Designing a nanobody against thioredoxin

This site on thioredoxin asks a binder to reconcile several kinds of chemistry. Its helices mix glutamates and a lysine with nonpolar side chains, and beside them a short loop exposes its backbone next to an arginine. The binding outcomes here, like the structures, were predicted by computer and never measured.

Target: MANDINASDWEQKVMNSDKPVVVDFWHEQCVWCQRLNPVYEELSNEYDEASFLKLNGRAGPENMELSQKLGIMGTPTMKIFCQGREVGEIVGFRDKNNLKSEIDNLLGESEECLTQSSKV

Starting nanobody: QVQLQESGGGLVQAGGSLRLSCAASEHIPNIEAVGWFRQAPGKEREFVAAIRNFGSSTYYADSVKGRFTISRDNAKRTQYLQMSSLKPEDTAVYYCAADTKLQAVTRPEFYDYWGQGTQVTVSS

Structure prediction before any mutation:
């Protein structure tokens, strides 16, 4: 299940998460974000050991500032974090099979993500 | 080259207070977080407190929450750790640190700049 967050949630839910985190950066005027939504939600239910989050990059000044500091240049952008550090990003729309493949590759290739598995 | 310098450590009785200061020898560009860590003999450095440039948000380890306050003075390029209600278990070398990336504030390996440490000793 994909959960909405705001910048005030960032430290607890992303930086201090005990599992890998995928964050979808989106906004209401983003047509490709709307097309991604059902794919992202479906995929979020297939991962037991990763958190899927969504952040509306235009929902208030703090979300906008956070998105700018993270270097979000276009939407949708999905960033992956492990142990409080960004390990990769996926820019633009993907269908389910391609999105799953890219997420699995980033999780499997990053030492931060592999060492975070101790929570299972 | 760039060095952080702690000051304000010393010996204090349990229940007492100290204020630690941390200053940079020169400007550090793009600071996203400044923090305090501590290390007791034979233990790893542990997170104490941090303040992010973004939103001026503050973070504390559970063991110090409510007793310690981190703050900064950007004009002086100085940060402070106000410690109150000190306990013997707070005895440690306290290090200030600075991180230039938006990443977890609790991970000492993510900080690029460090001070040399100041001893805080809390007697019972």
């Amino acid at each position: 299940m994909a959960n909405d967050i705001n910048a005030s949630d960032w430290e607890q839910k992303v930086m201090n998460s005990d599992k890998p985190v995928v964050v979808d950066f989106w906004h209401e005027q983003c047509v490709w974000c709307q097309r991604l939504n059902p794919v992202y939600e479906e995929l979020s239910n297939e991962y037991d050991e990763a958190s899927f989050l969504k952040l509306n990059g235009r929902a208030g000044p703090e979300n906008m500032e956070l998105s700018q500091k993270l270097g979000i240049m276009g939407t949708p952008t999905m960033k992956i974090f492990c142990q409080g550090r960004e390990v990769g990003e996926i820019v633009g729309f993907r269908d389910k099979n391609n999105l799953k493949s890219e997420i699995d590759n980033l999780l499997g290739e990053s030492e931060e993500c592999l060492t975070q598995s101790s929570k299972v | 080259q760039v060095q952080l310098q702690e000051s304000g450590g010393g010996l204090v009785q349990a229940g007492g207070s100290l204020r630690l200061s941390c200053a940079a020898s020169e400007h550090i560009p793009n600071i996203e977080a400044v923090g305090w860590f501590r290390q007791a003999p034979g233990k790893e450095r542990e997170f104490v407190a941090a303040i992010r440039n973004f939103g001026s948000s503050t973070y504390y380890a559970d063991s110090v929450k409510g007793r310690f306050t981190i703050s900064r003075d950007n004009a002086k390029r100085t940060q402070y750790l106000q410690m109150s209600s000190l306990k013997p278990e707070d005895t440690a070398v306290y290090y200030c640190a600075a991180d230039t990336k938006l990443q977890a504030v609790t991970r000492p390996e993510f900080y690029d700049y460090w001070g040399q440490g100041t001893q805080v000793t809390v007697s019972s």

Numbering runs sequentially along each chain, with no antibody scheme applied. Initially, binder E32 and R52 formed salt bridges with target K69 and E11, while binder F54 and L102 lay against the helical face. Binder Q103, A104, R107 and F110 met the target's Q83–R85 stretch. Each trial changed the baseline, the best design up to that point.

Trial 1. Q103N, in CDR3, was predicted to reduce affinity. The glutamine had hydrogen-bonded to target R85, and with asparagine the binder could not be placed reliably. The shorter amide may have fallen short of the arginine in this setting.

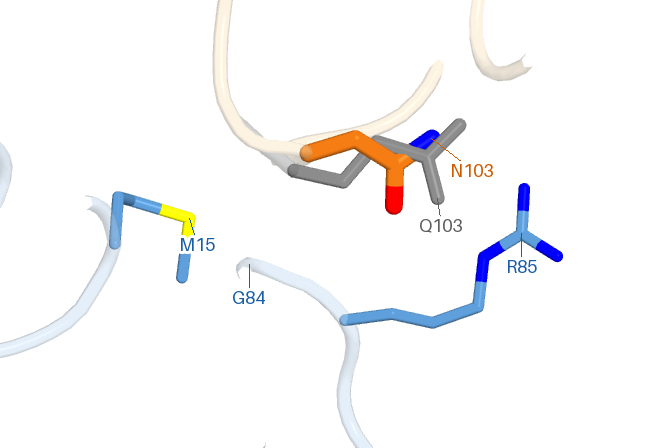
Q103N near target M15, G84 and R85, with the old side chain gray, the new one orange and target residues blue. Each close-up shows one of several predicted models, with close polar atoms joined by dashes; the text goes by what most predictions agree on, which may be fewer bonds.

Trial 2. With L102I in CDR3, the binder outperformed the baseline in the prediction. Leucine had rested on target L70, whereas isoleucine also reached L66 and K69, suggesting that its branching fitted this patch better. Binder V105 picked up target E11, though binder F54 left A7 and R107 lost a hydrogen bond to Q83. The change was kept.

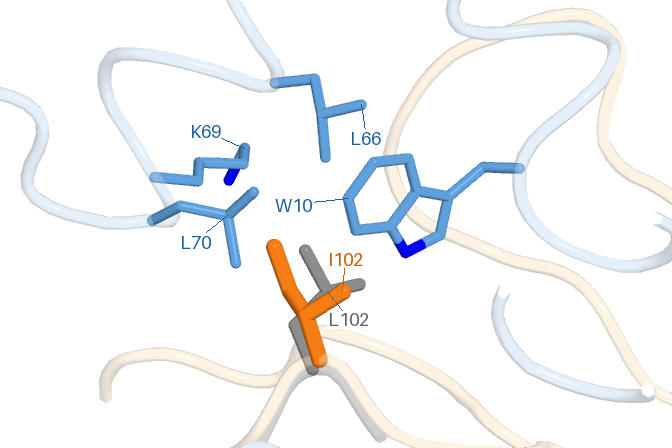
L102I with target W10, L66, K69 and L70.

Trial 3. Given R52N, N53R and G55N in CDR2, predicted binding dropped sharply, and no dependable pose emerged. Binder N53 and G55 had only grazed the target, but R52 had paired with target E11. Losing that salt bridge was a plausible cause, though not an isolated one.

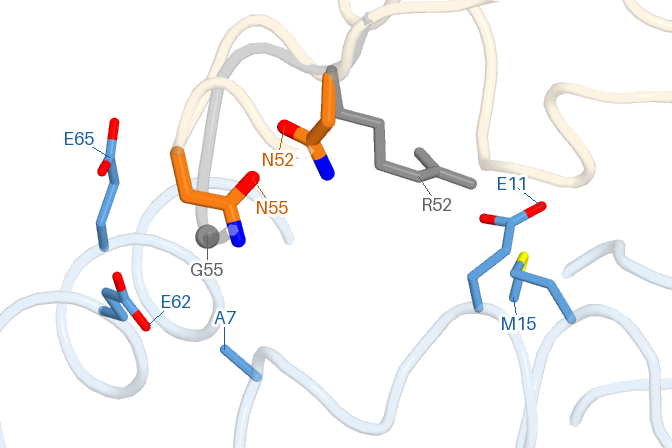
G55N and R52N overlaid on the earlier pose, near target E11, E62 and E65.

Trial 4. N53S with F110Y was judged likely to benefit binding, and both were carried forward. Serine, like asparagine, only brushed target E65 and K69. In CDR3, tyrosine kept phenylalanine's contact with target R85 and added a hydrogen bond to the Q83 backbone, while binder V105 let go of E11. The new hydroxyl was an attractive explanation, but the pair shared the credit.

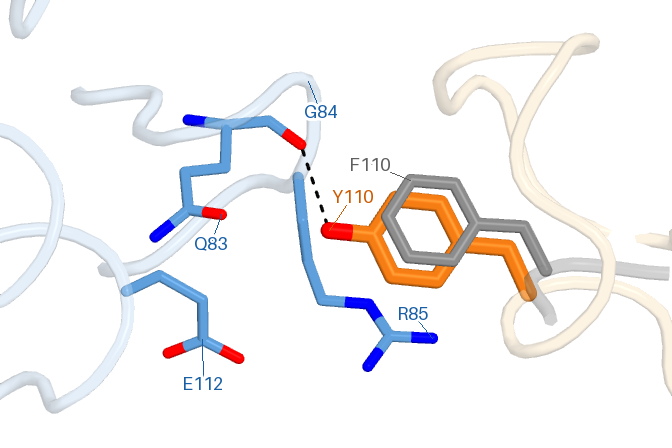
F110Y with target Q83, G84, R85 and E112.

Trial 5. F54Y and I102A were evaluated together, and the binder was predicted to bind far more weakly, with its placement uncertain. Binder F54 had covered target E65, L66 and K69, and I102 had met K69 and L70. Either an added hydroxyl or the loss of aliphatic bulk could have spoiled this packing.

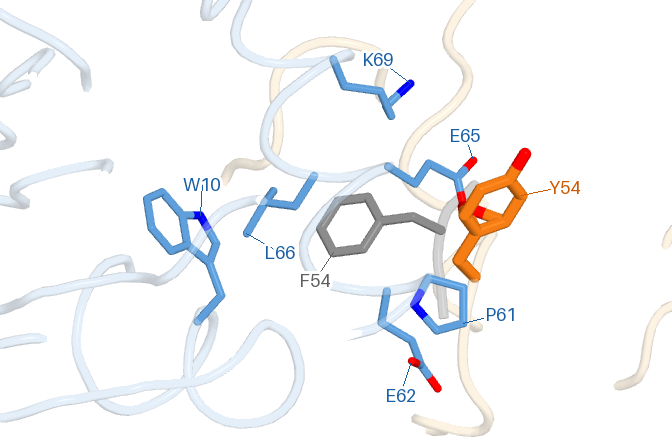
F54Y with target E62, E65, L66 and K69.

Trial 6. S53R plus A104E left a much weaker predicted binder, without a settled pose. Binder A104 had sat against target G84, bonded backbone to backbone. Glutamate may have been unwelcome so near target E11, or arginine at the lightly engaged position 53 may have been repelled by target K69.

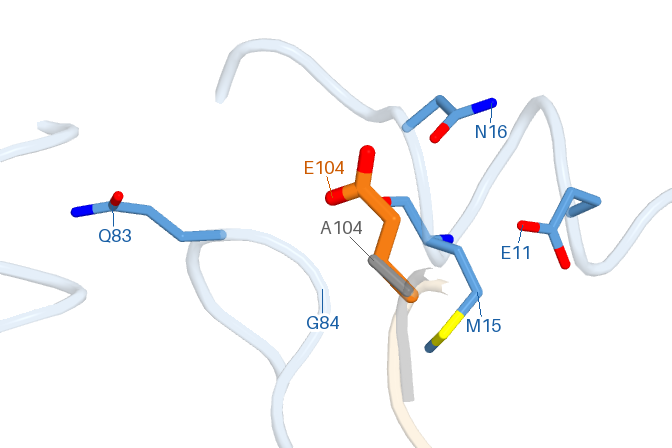
A104E overlaid on the earlier pose, near target E11, M15, Q83 and G84.

Trial 7. Y110E was predicted to reduce affinity greatly, and the complex could not be modelled with confidence. An acid might seem a natural partner for target R85, but it removed the ring that lay against that arginine and the hydroxyl that could reach the Q83 backbone.

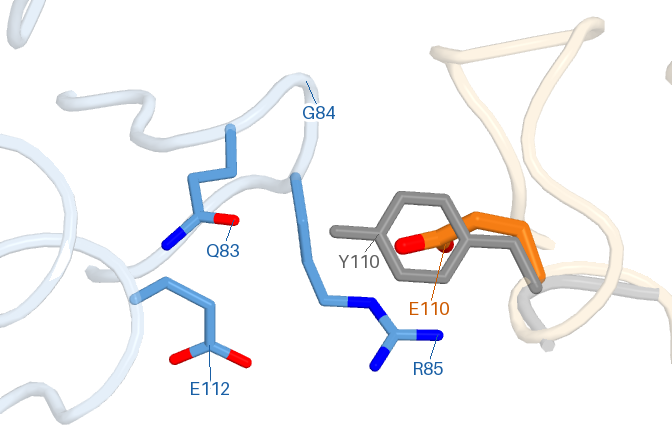
Y110E overlaid on the earlier pose, near target Q83, G84 and R85.

Trial 8. With G55T, A104L and Y110N, the binder fell far below the baseline in predicted binding and had no reliable pose. The changes enlarged side chains near target E65 and G84 and again removed the ring from R85. That loss echoed trial 7, although the other changes could have contributed.

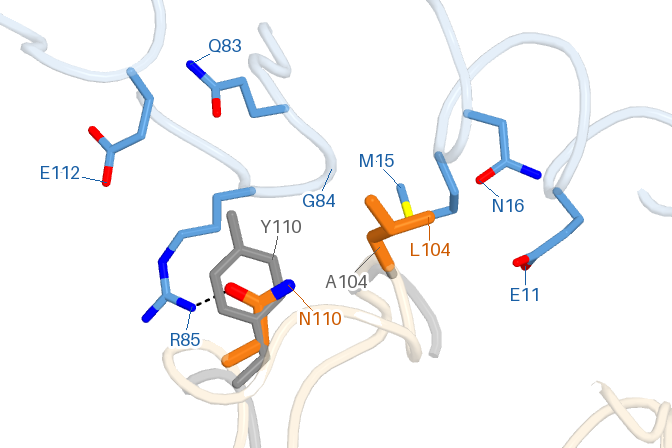
Y110N and A104L with target M15, Q83, G84 and R85.

Trial 9. Given G55L, Q103N and A104K, predicted binding rose, and all were kept. Leucine gave CDR2 a contact with target E62, and lysine preserved the backbone bond to G84, perhaps also suiting the acidic E11 nearby. Binder Y59 gained a hydrogen bond to E11, and F54 regained A7. N103 gave up the bond to target R85, so a change that had hurt alone was tolerated in this company.

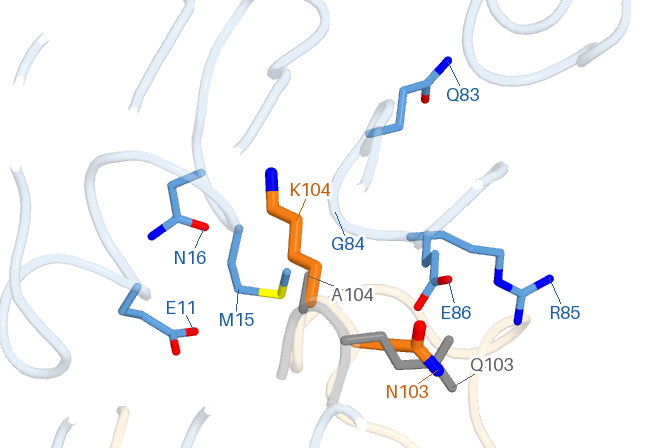
A104K and Q103N with target E11, M15, G84, R85 and E86.

Trial 10. R52M, S53R and F54H together were judged likely to be very detrimental to binding, and the pose became doubtful. They removed the charge facing target E11, put arginine near K69 and made the ring over L66 more polar. Any of these could have been responsible.

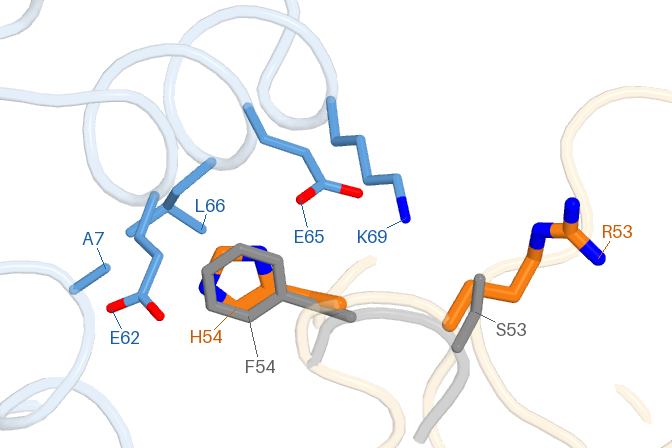
F54H and S53R with target A7, E65, L66 and K69.

Trial 11. E32D, N103I and Y110E were evaluated, and the binder was expected to bind much more weakly. In CDR1, D32 retained the salt bridge to target K69, while I103 merely skimmed M15. Binder E110 and E109 both paired with target R85, but the tyrosine's bond to Q83 and K104's hold on G84 were gone. Binder R107 also came close to the like-charged R85.

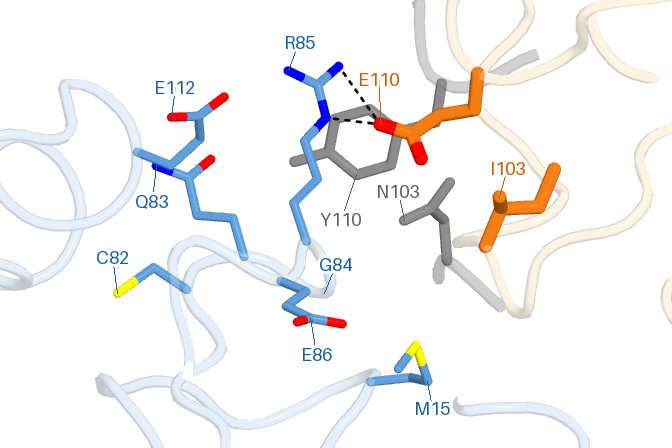
Y110E and N103I with target M15, Q83, G84 and R85.

Trial 12. L55V left the binder weaker in the prediction. Leucine had rested against target E62, whereas valine scarcely reached E62 or A7, and binder F54 lost A7. The longer side chain probably closed this edge of the interface better.

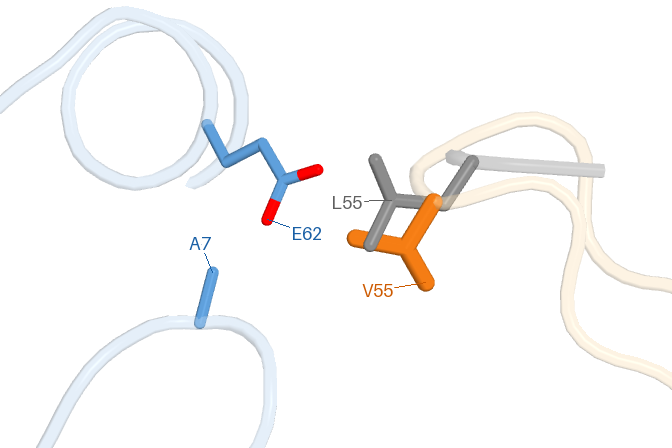
L55V with target A7 and E62.

Trial 13. A33N, S57G and E109D together were predicted to enhance affinity and were adopted. Binder positions 33 and 57 made no persistent target contact before or after, and either acid at 109 only grazed target R85. Binder I102 lost L70. The contacts did not explain the gain.

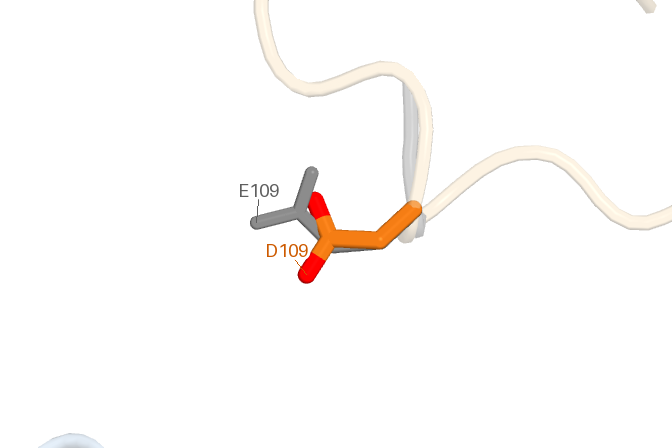
E109D, with no target residue close enough to draw.

Trial 14. With I102T and Y110D, the binder badly underperformed the baseline in the prediction, and its position was unresolved. Threonine put a smaller, polar group where isoleucine had met target K69, and aspartate removed the ring from R85. Both packing sites were disturbed at once.

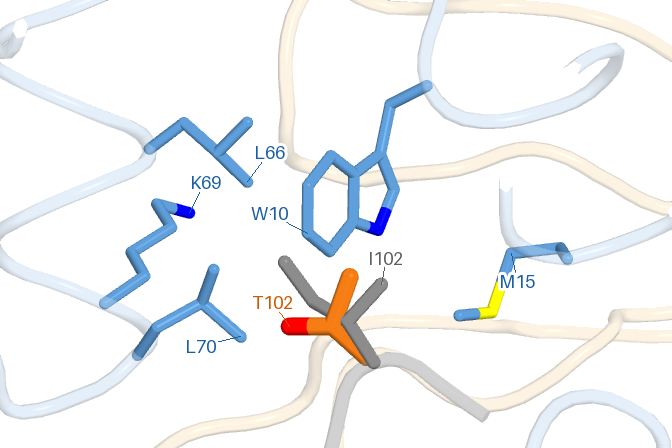
I102T with target L66, K69 and L70.

Trial 15. Given L55K, R107I and Y110W, predicted binding dropped. Lysine added a salt bridge to target E62, and tryptophan kept the Q83 backbone bond and R85 contact while reaching E112. Isoleucine lay against Q83 but could not replace the arginine's hydrogen bond. That loss may have outweighed the additions, though the changes were not separated.

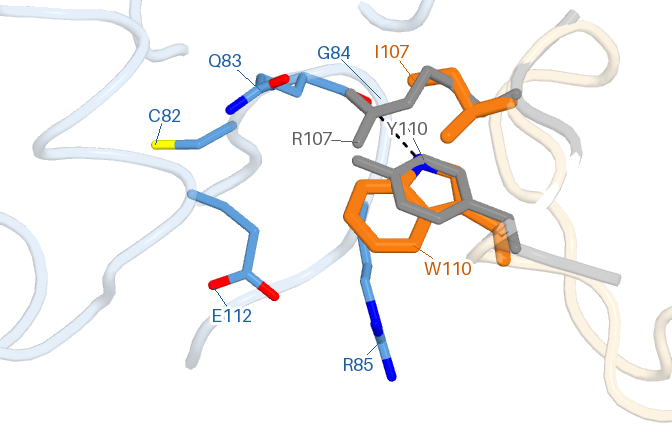
Y110W and R107I with target Q83, R85 and E112.

Trial 16. The set F54T, N103Q and Y110H was judged likely to harm binding severely. Q103 restored the hydrogen bond to target R85, but T54 no longer reached A7, H110 lacked the Q83 backbone bond, and binder E32 lost its bridge to K69. The smaller replacements for the aromatics probably cost more than glutamine returned.

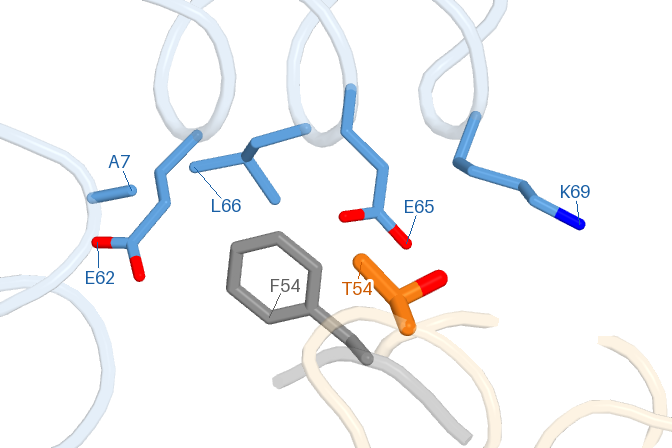
F54T with target A7, E65, L66 and K69.

Trial 17. Y110D was evaluated alone, and the binder was predicted to bind far more weakly. Aspartate formed a salt bridge with target R85 but gave up tyrosine's packing and its bond to Q83. Binder K104 lost its backbone bond to G84, and R107 shifted against the like-charged R85. The ring had apparently helped hold CDR3 in register.

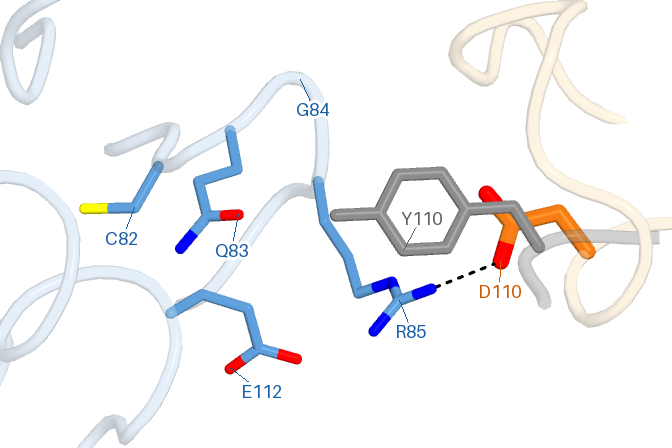
Y110D with target Q83, G84 and R85.

The best design came from trial 13 and carried A33N, N53S, G55L, S57G, L102I, Q103N, A104K, E109D and F110Y. Its predicted binding was far better than the start's, and its interface was modelled confidently, including a hydrogen bond from binder S53 to target K69.

Final nanobody: QVQLQESGGGLVQAGGSLRLSCAASEHIPNIENVGWFRQAPGKEREFVAAIRSFLSGTYYADSVKGRFTISRDNAKRTQYLQMSSLKPEDTAVYYCAADTKINKVTRPDYYDYWGQGTQVTVSS

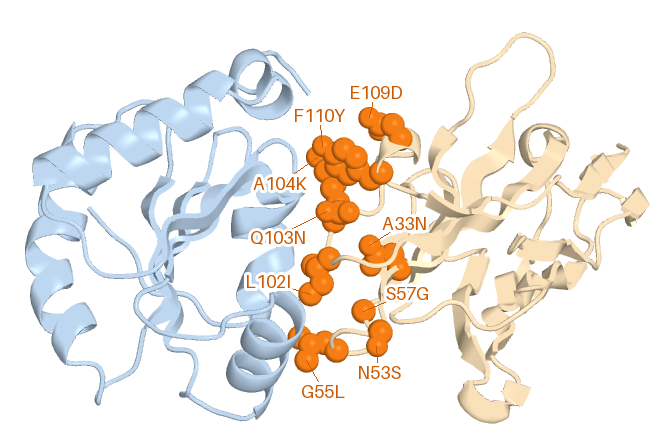
The final complex, with the target pale blue, the binder pale orange and side chains that differ from the start as orange spheres.

On the target's helical face, the predictions favored nonpolar packing bordered by complementary charges. Binder F54 covered A7, E65, L66 and K69, with isoleucine preferred to leucine at 102 and leucine to valine at 55. An acid at binder 32 paired with target K69, while binder R52 and Y59 held E11. At the target loop, they favored a backbone bond from binder 104 to G84, a hydrogen-bond donor such as R107 for Q83, and above all tyrosine at 110, lying on R85 and bonding to the Q83 backbone.

The predictions most clearly disfavored an acid at binder 110, even when it formed a salt bridge. Arginine at 53, smaller side chains at 102, and replacements for R52 or F54 also appeared only in poorer designs, though always alongside other changes.